Designing a minibinder for a ribosomal subunit interface protein

The target is the ribosomal subunit interface protein of a Marinimicrobia bacterium.

Target sequence: MVIEFSARHFQAPNNIREYAENKVQKFMKYNDRATQCQIILEHEHNDHTAEISLSVPGNRFFAKAVTKNMTKSIDNAVKKTMLQLKKHMELLHNHR

Starting binder sequence: SEEDEKLVEKVGNILLSKDGKISEKDIDALLNAVSDFNENELEAAIELLKKNKDKISKKHFEIVKLLFEDADEDDGPDDKQFYKIFKEIMQ

In silico complex, binder last:
């Protein structure tokens, strides 16, 4: 899985980048066909935004979370993306 | 406190609502509330859900399971504890 990371209008600390890149590995552990994950962080005033786009063959999932803490925003965005991925995989399984 | 009760009430309104779809806004509110729980709020939410477990739909349980079943050390102990107890309630 190729991971693309960017921060809009600020310089993300290395520990935040590493945290985000480590968290998105959960997608590939759940579905080893994941091809690309884009992470976009934004910080405006007290709002910390994490946007995650996950690509698998034939599908793309997107989630956004805004909180007062960047690691919480990353966690929430990853959970929302994983929910979409899990629902997609459950639908495929339930069509037997 | 009054703020603490509002977070617990938010979780209750989402998970104990009539059998309907959980919106993306409801998911955001649930995630934000659970992540902001202190120890007392977590206990209060558990007791509310335990008291009202017959009102928790299978669909709502499945959403909580999918959101929290993978909680690890980085997600904090509250996410793990919330899901562990929620799962025990729904046995």
């Amino acid at each position: 899985m190729v991971i693309e990371f960017s921060a809009r209008h600020f310089q993300a600390p290395n520990n935040i980048r590493e945290y985000a890149e480590n968290k998105v590995q959960k997608f590939m552990k759940y579905n080893d066909r994941a091809t690309q994950c884009q992470i976009i962080l934004e910080h405006e005033h007290n709002d910390h935004t994490a946007e995650i786009s996950l690509s698998v063959p034939g599908n793309r999932f997107f989630a956004k979370a805004v909180t007062k803490n960047m690691t919480k925003s990353i966690d929430n965005a990853v959970k929302k993306t994983m929910l979409q991925l899990k629902k997609h995989m459950e639908l495929l399984h339930n069509h037997r | 406190s009054e703020e603490d009760e509002k977070l617990v009430e938010k979780v209750g309104n989402i998970l104990l609502s009539k059998d309907g779809k959980i919106s993306e806004k409801d998911i955001d509110a649930l995630l934000n509330a659970v992540s902001d729980f202190n120890e007392n709020e977590l206990e209060a939410a558990i007791e509310l859900l335990k008291k009202n477990k017959d009102k928790i739909s299978k669909k709502h349980f499945e959403i909580v399971k999918l959101l929290f079943e993978d909680a690890d050390e980085d997600d904090g102990p509250d996410d793990k504890q919330f899901y562990k107890i929620f799962k025990e309630i729904m046995q």

All structures and binding effects described here are inferred by computation, not observed in experiments.

Round 1. E24D/N32L/D72F is predicted to bind far worse than the starting design, which remains the parent, the design on which swaps are made. In the parent, binder Glu24 forms a salt bridge with target Lys80, Asn32 hydrogen-bonds to target Asn76, and loop residue Asp72 pairs with target Lys23 and Lys26. The swaps shorten one acid and replace polar groups with hydrocarbon, plausibly a poor match for these partners. The variant cannot be placed reliably on the target, so its own contacts are unknown.

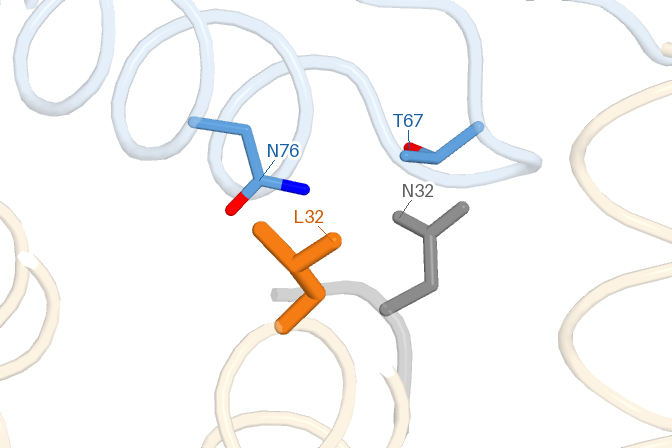
N32L near target Thr67 and Asn76, with the variant laid onto the parent's pose, the old side chain gray, the new one orange and target residues blue. Only one of the repeated predictions is pictured each time, with dashes for its possible hydrogen bonds; some don't hold up in repeat predictions, and the text doesn't count them.

Round 2. With L66I/F68W/D74Y, predicted binding is greatly reduced, and the parent stays. In the binder's fourth helix, Leu66 rests against target Leu83 and Lys86, and Phe68 against target Lys79; loop residue Asp74 lies against target Tyr19. Altered branching and larger rings may fit these places poorly, but no dependable model of the complex emerges to show it.

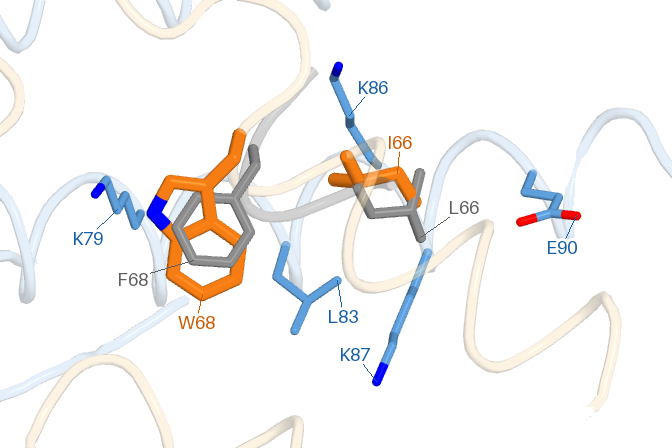
L66I/F68W with target Lys79, Leu83, Lys86, Lys87 and Glu90.

Round 3. I63L/F68L/D75T is also predicted to bind far worse and is dropped. Binder Ile63 only grazes target Lys87, whereas binder Asp75 forms salt bridges with target Lys23, Lys26 and Lys79, despite lying near the target's own Asp75. Threonine gives up that charge, and leucine removes the ring that meets target Lys79. Either loss could matter, though the variant's position is too uncertain to tell.

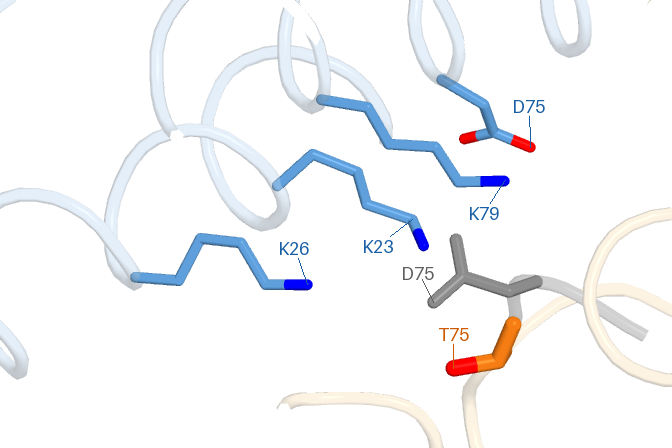
D75T with target Lys23, Lys26, Asp75 and Lys79.

Round 4. L31A/E69D/D79E sharply reduces predicted binding, leaving the parent in place. Leu31, in the binder's second helix, nestles among target Asn76, Lys79 and Lys80, and alanine would cover much less of that surface. Binder Glu69 and Asp79 pair with target Lys86 and Lys79, respectively. Their replacements keep the charge but alter its reach. With no trustworthy arrangement of the complex, these effects cannot be separated.

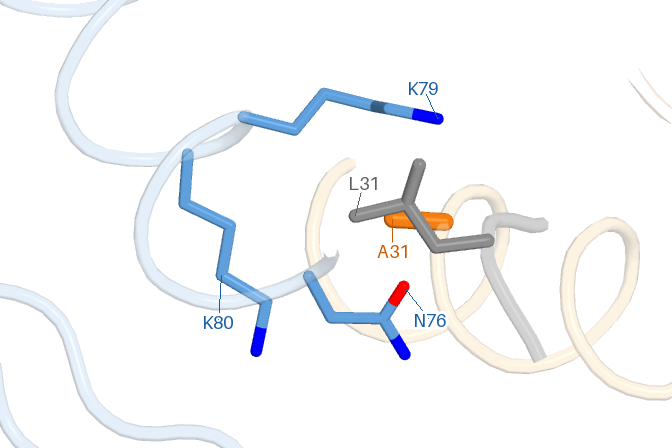
L31A with target Asn76, Lys79 and Lys80.

Round 5. L66I/D74P is predicted to bind worse and is not kept. Binder Ile66 still meets target Leu83 and Lys86 and adds Met82, but the backbone hydrogen bond from Leu66 to target Lys86 is gone. Pro74 gives up the contact with target Tyr19 and only brushes target Asp75. Binder Phe68 and Asp75 also lose their hold on target Lys79, suggesting that the swaps disturb the neighboring chain.

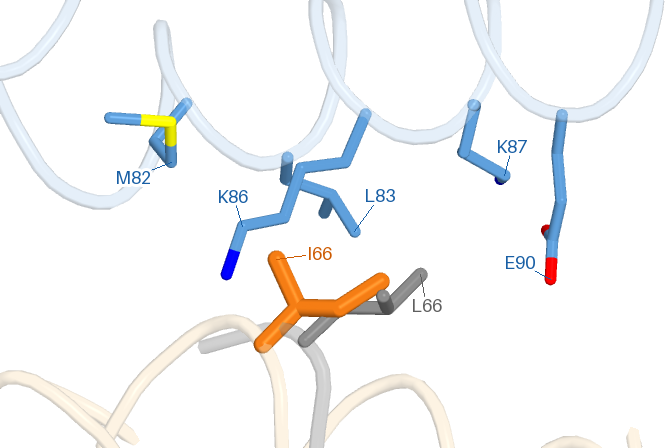
L66I with target Met82, Leu83, Lys86, Lys87 and Glu90.

Round 6. D75E/P77K is predicted to bind better and becomes the parent. Binder Glu75 retains the salt bridges to target Lys23, Lys26 and Lys79, and its longer chain now lies against target Lys23 and Asp75, though the like charge of the latter remains close. Binder Asp74 gains a salt bridge to target Lys23. Lys77, like the proline it replaces, makes no persistent contact here. Added reach or a more flexible loop could explain the gain, but neither swap is tested alone.

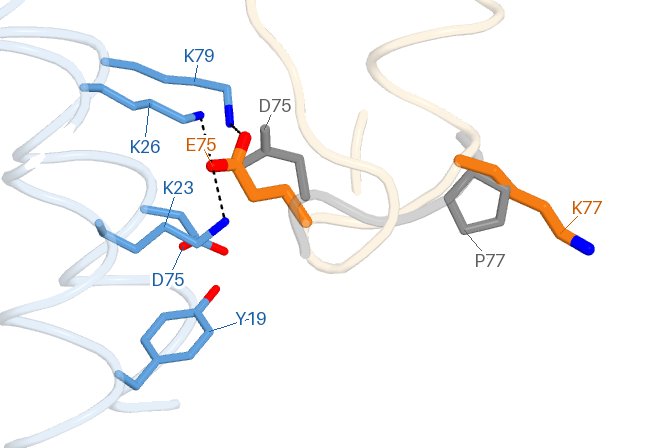
D75E/P77K with target Tyr19, Lys23, Lys26, Asp75 and Lys79.

Round 7. With E41S/I46R/D78H, predicted binding is improved, and the swaps are carried forward. Positions 41 and 46 in the binder's third helix and 78 in its fifth make no lasting contact with the target, before or after. Binder Glu24 and Ile27 actually ease away from target Lys80, and Ser35 loses a hydrogen bond to target Lys72. The contacts do not explain the improvement.

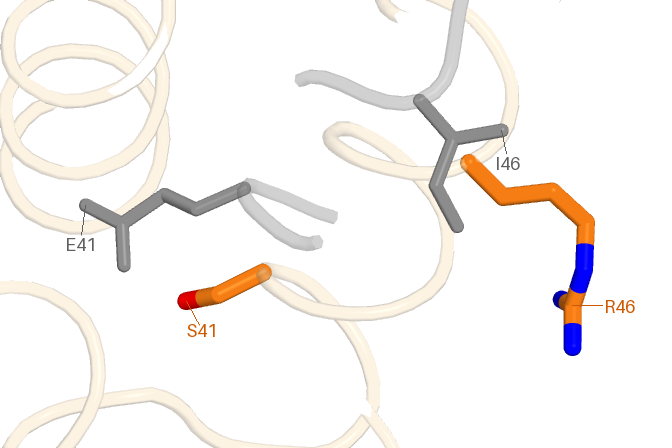
E41S/I46R, with no target residue near enough to draw.

Round 8. K10E/E43R is predicted to bind far worse, so the round 7 parent stands. Neither Lys10 in the binder's first helix nor Glu43 in its third engages the target, yet the variant has no reliable bound position. Reversing these charges might unsettle the binder's own fold, but the interface offers no explanation.

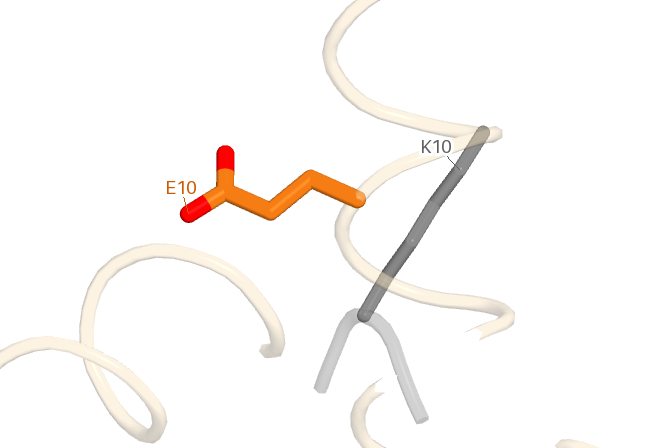
K10E laid onto the parent's pose, with no target residue near enough to draw.

Round 9. S1G/L7K/E73D improves predicted binding and gives the next parent. None of these residues, at the binder's amino terminus, in its first helix and in its acidic loop, holds a contact with the target in either form. The loop's contacts shift nonetheless: binder Asp74 and Lys77 gain hydrogen bonds to target Tyr19, while Glu75 lets go of target Lys23 and Lys26. Binder Asp74 also comes near the like charge of target Asp75. Shortening residue 73 may reseat the loop, although its effect is not isolated.

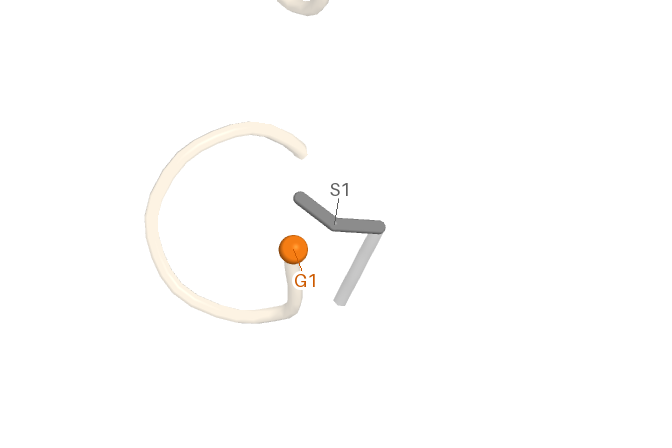
S1G, with no target residue near enough to draw.

Round 10. S17G/D72P/D79G is predicted to bind much worse and is set aside. Binder residue 17 stays clear of the target. Pro72 merely skims target Lys23, where aspartate paired with Lys23 and Lys26, and Gly79, in the fifth helix, loses the salt bridge to target Lys79. Binder Lys77 also loses its hydrogen bonds to target Tyr19 and Thr71. Removing acids while changing backbone flexibility probably loosens this whole stretch.

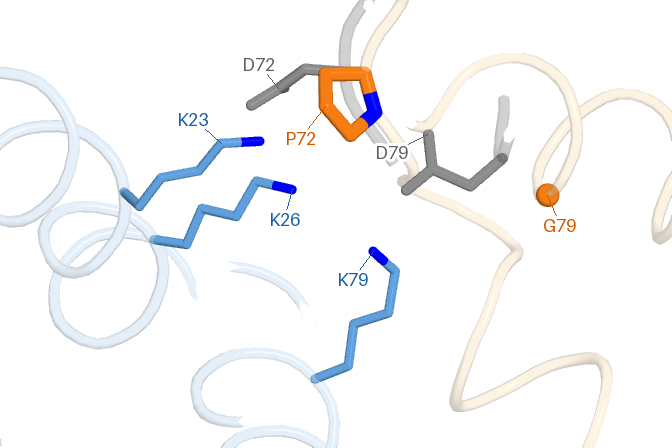
D72P/D79G with target Lys23, Lys26 and Lys79.

Round 11. For E69S/D72N, predicted binding is greatly reduced, and the parent is retained. Binder Ser69 loses the salt bridge to target Lys86, and Asn72 loses those to target Lys23 and Lys26. Other contacts go too, including hydrogen bonds from binder Asp70 to target Lys26 and from Asp74 to target Tyr19. Both replacements are polar, and asparagine is nearly the shape of aspartate, which suggests that charge itself matters in this loop.

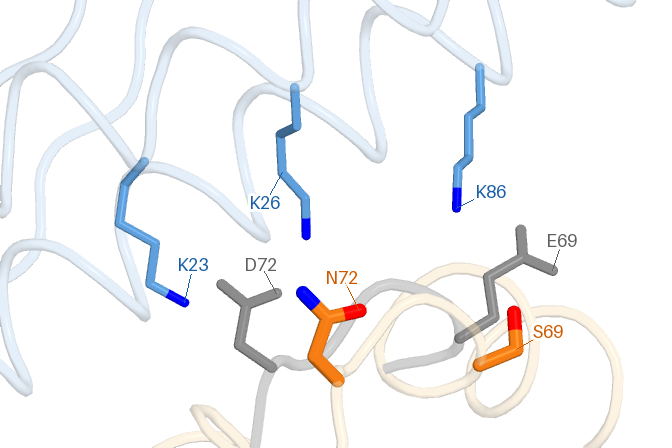
D72N/E69S with target Lys23, Lys26 and Lys86.

Round 12. G1S/S35V leaves predicted binding essentially unchanged, and the parent stays. In the binder's second helix, Ser35 touches target Lys72 and makes a backbone hydrogen bond with it. Val35 trades that bond for added contact with target Asn76, perhaps an even exchange, while binder Lys77 loses its bond to the backbone of target Thr71. Residue 1 remains out of contact, and its return to serine hints that glycine contributed little in round 9.

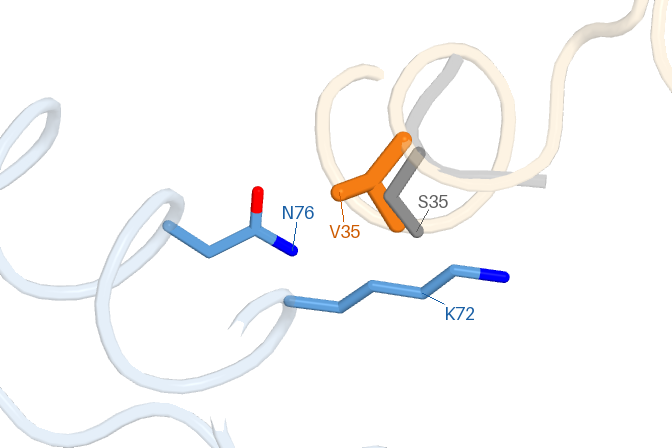
S35V with target Lys72 and Asn76.

Round 13. D36E/L66I is predicted to bind far worse and is discarded. Asp36, in the binder's second helix, forms a salt bridge with target Lys72 that the longer glutamate does not maintain. Ile66 keeps touching target Leu83 and Lys86 but again lacks the backbone hydrogen bond. In the loop, binder Asp72 parts from target Lys26 and Asp74 from target Lys23. Even chemically conservative swaps seem able to upset the geometry across this interface.

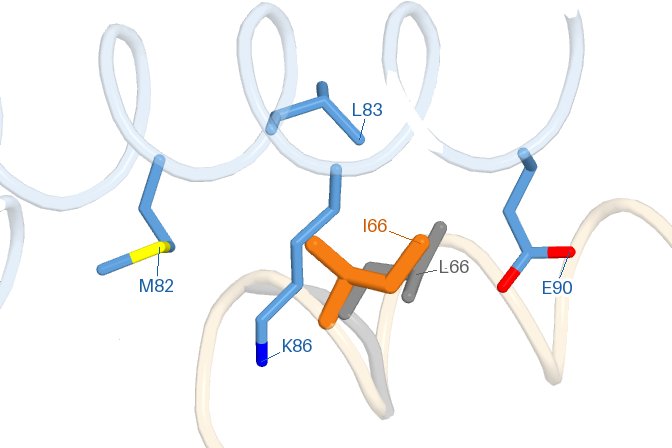
L66I with target Met82, Leu83, Lys86 and Glu90.

Round 14. N32G/F68D/D70I reduces predicted binding by a wide margin, so the parent holds. Glycine removes the binder side chain that hydrogen-bonds to target Asn76, and aspartate replaces the ring beside target Lys79. Isoleucine cannot reproduce the salt bridge from binder Asp70 to target Lys86. The modelled complex is too uncertain to show whether the new acid compensates at all.

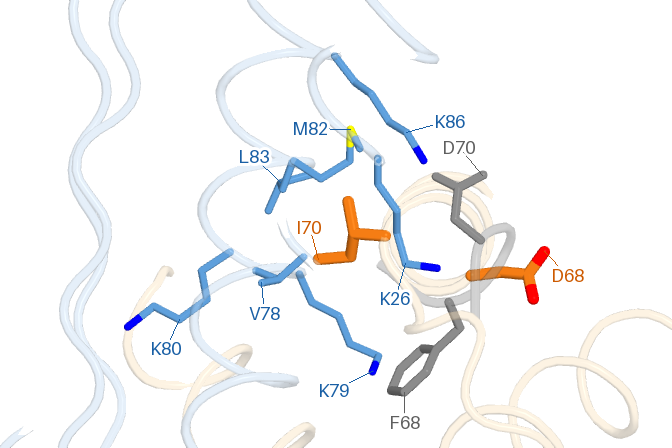
D70I/F68D laid onto the parent's pose, with target residues including Lys26, Lys79, Met82, Leu83 and Lys86.

Round 15. E24K/S35V/L66R is predicted to bind far worse and is not adopted. The binder shifts on the target, and Arg66 forms a salt bridge with target Glu90 in place of leucine's contacts with Leu83 and Lys86. Binder Lys24 lacks even glutamate's light touch on target Lys80, Val35 makes no stable contact, and the loop's hydrogen bonds to target Tyr19 disappear. Since valine was tolerated in round 12, the added positive charges are likelier causes.

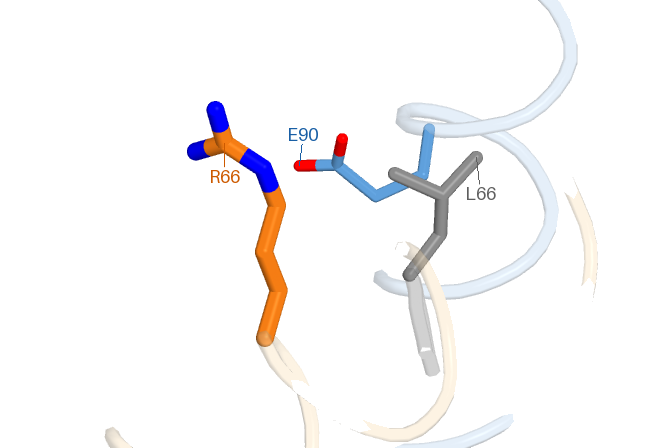
L66R with target Glu90, the old binder laid onto the new pose.

Round 16. With E24W/D70E/D74W, predicted binding is again much reduced, and the parent is unchanged. Binder Trp24 spreads over target Lys80, Leu83 and Gln84, and Leu66 gains contact with target Lys87. Glu70 keeps the salt bridge to target Lys86 but loses the backbone hydrogen bond to target Lys26. Trp74 leans on target Tyr19 and Lys23 without aspartate's polar bonds, and binder Lys77 loses hydrogen bonds to target Tyr19 and the Thr71 backbone. The extra nonpolar contact apparently cannot replace this network.

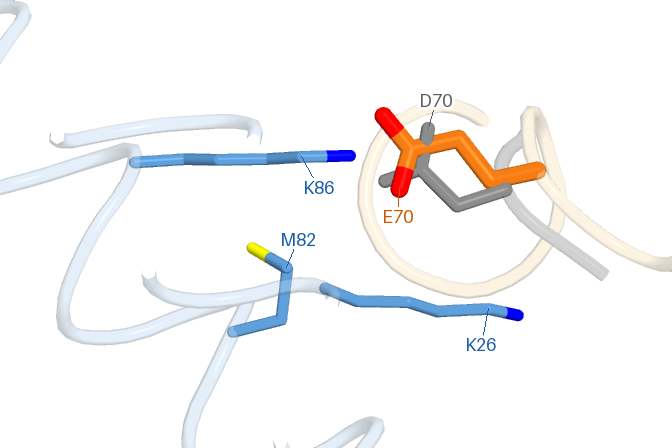
D70E with target Lys26, Met82 and Lys86.

The best design is the parent from round 9, carrying S1G/L7K/E41S/I46R/E73D/D75E/P77K/D78H. It is predicted to bind far better than the starting design, with a confidently modelled interface.

Final binder sequence: GEEDEKKVEKVGNILLSKDGKISEKDIDALLNAVSDFNENSLEAARELLKKNKDKISKKHFEIVKLLFEDADDDEGKHDKQFYKIFKEIMQ

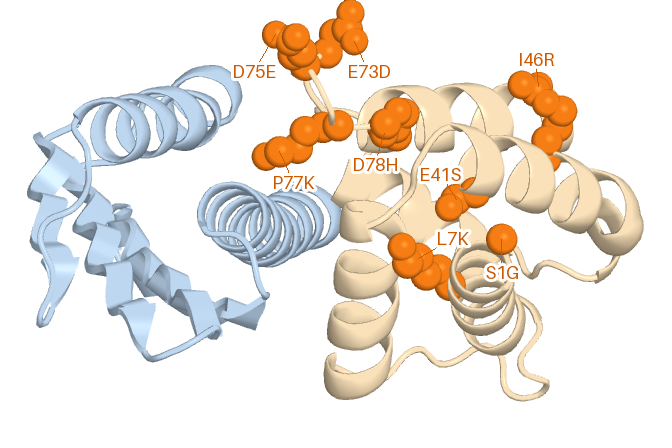
The final complex, with the target pale blue, the binder pale orange and side chains that differ from the start as orange spheres.

Against this lysine-rich helical surface, the predictions favor well-placed acids around a small nonpolar patch. Binder Asp28 pairs with target Lys80, Asp36 with Lys72, Glu69 and Asp70 with Lys86, Asp72 with Lys23 and Lys26, Asp74 with Lys23, and Asp79 with Lys79. Binder Leu31, Leu66, Leu67 and Phe68 supply hydrocarbon against target Leu83 and the long side chains of Lys79, Lys80 and Lys86. Binder Asn32 offers an amide to target Asn76, and position 35 accepts serine or valine. Binder Lys77 provides a useful opposite charge, reaching target Asp75 while hydrogen-bonding to target Tyr19 and Thr71.

The predictions disfavor neutralizing the contacting loop acids, replacing Leu66 with isoleucine or arginine, changing Phe68, and putting a ring at position 74. Acid length also appears to matter: glutamate accompanies a predicted gain at binder position 75 but losses at 36, 70 and 79. Because every round combines swaps, these preferences are inferences about individual positions, and even residues away from the interface cannot be assumed free to change.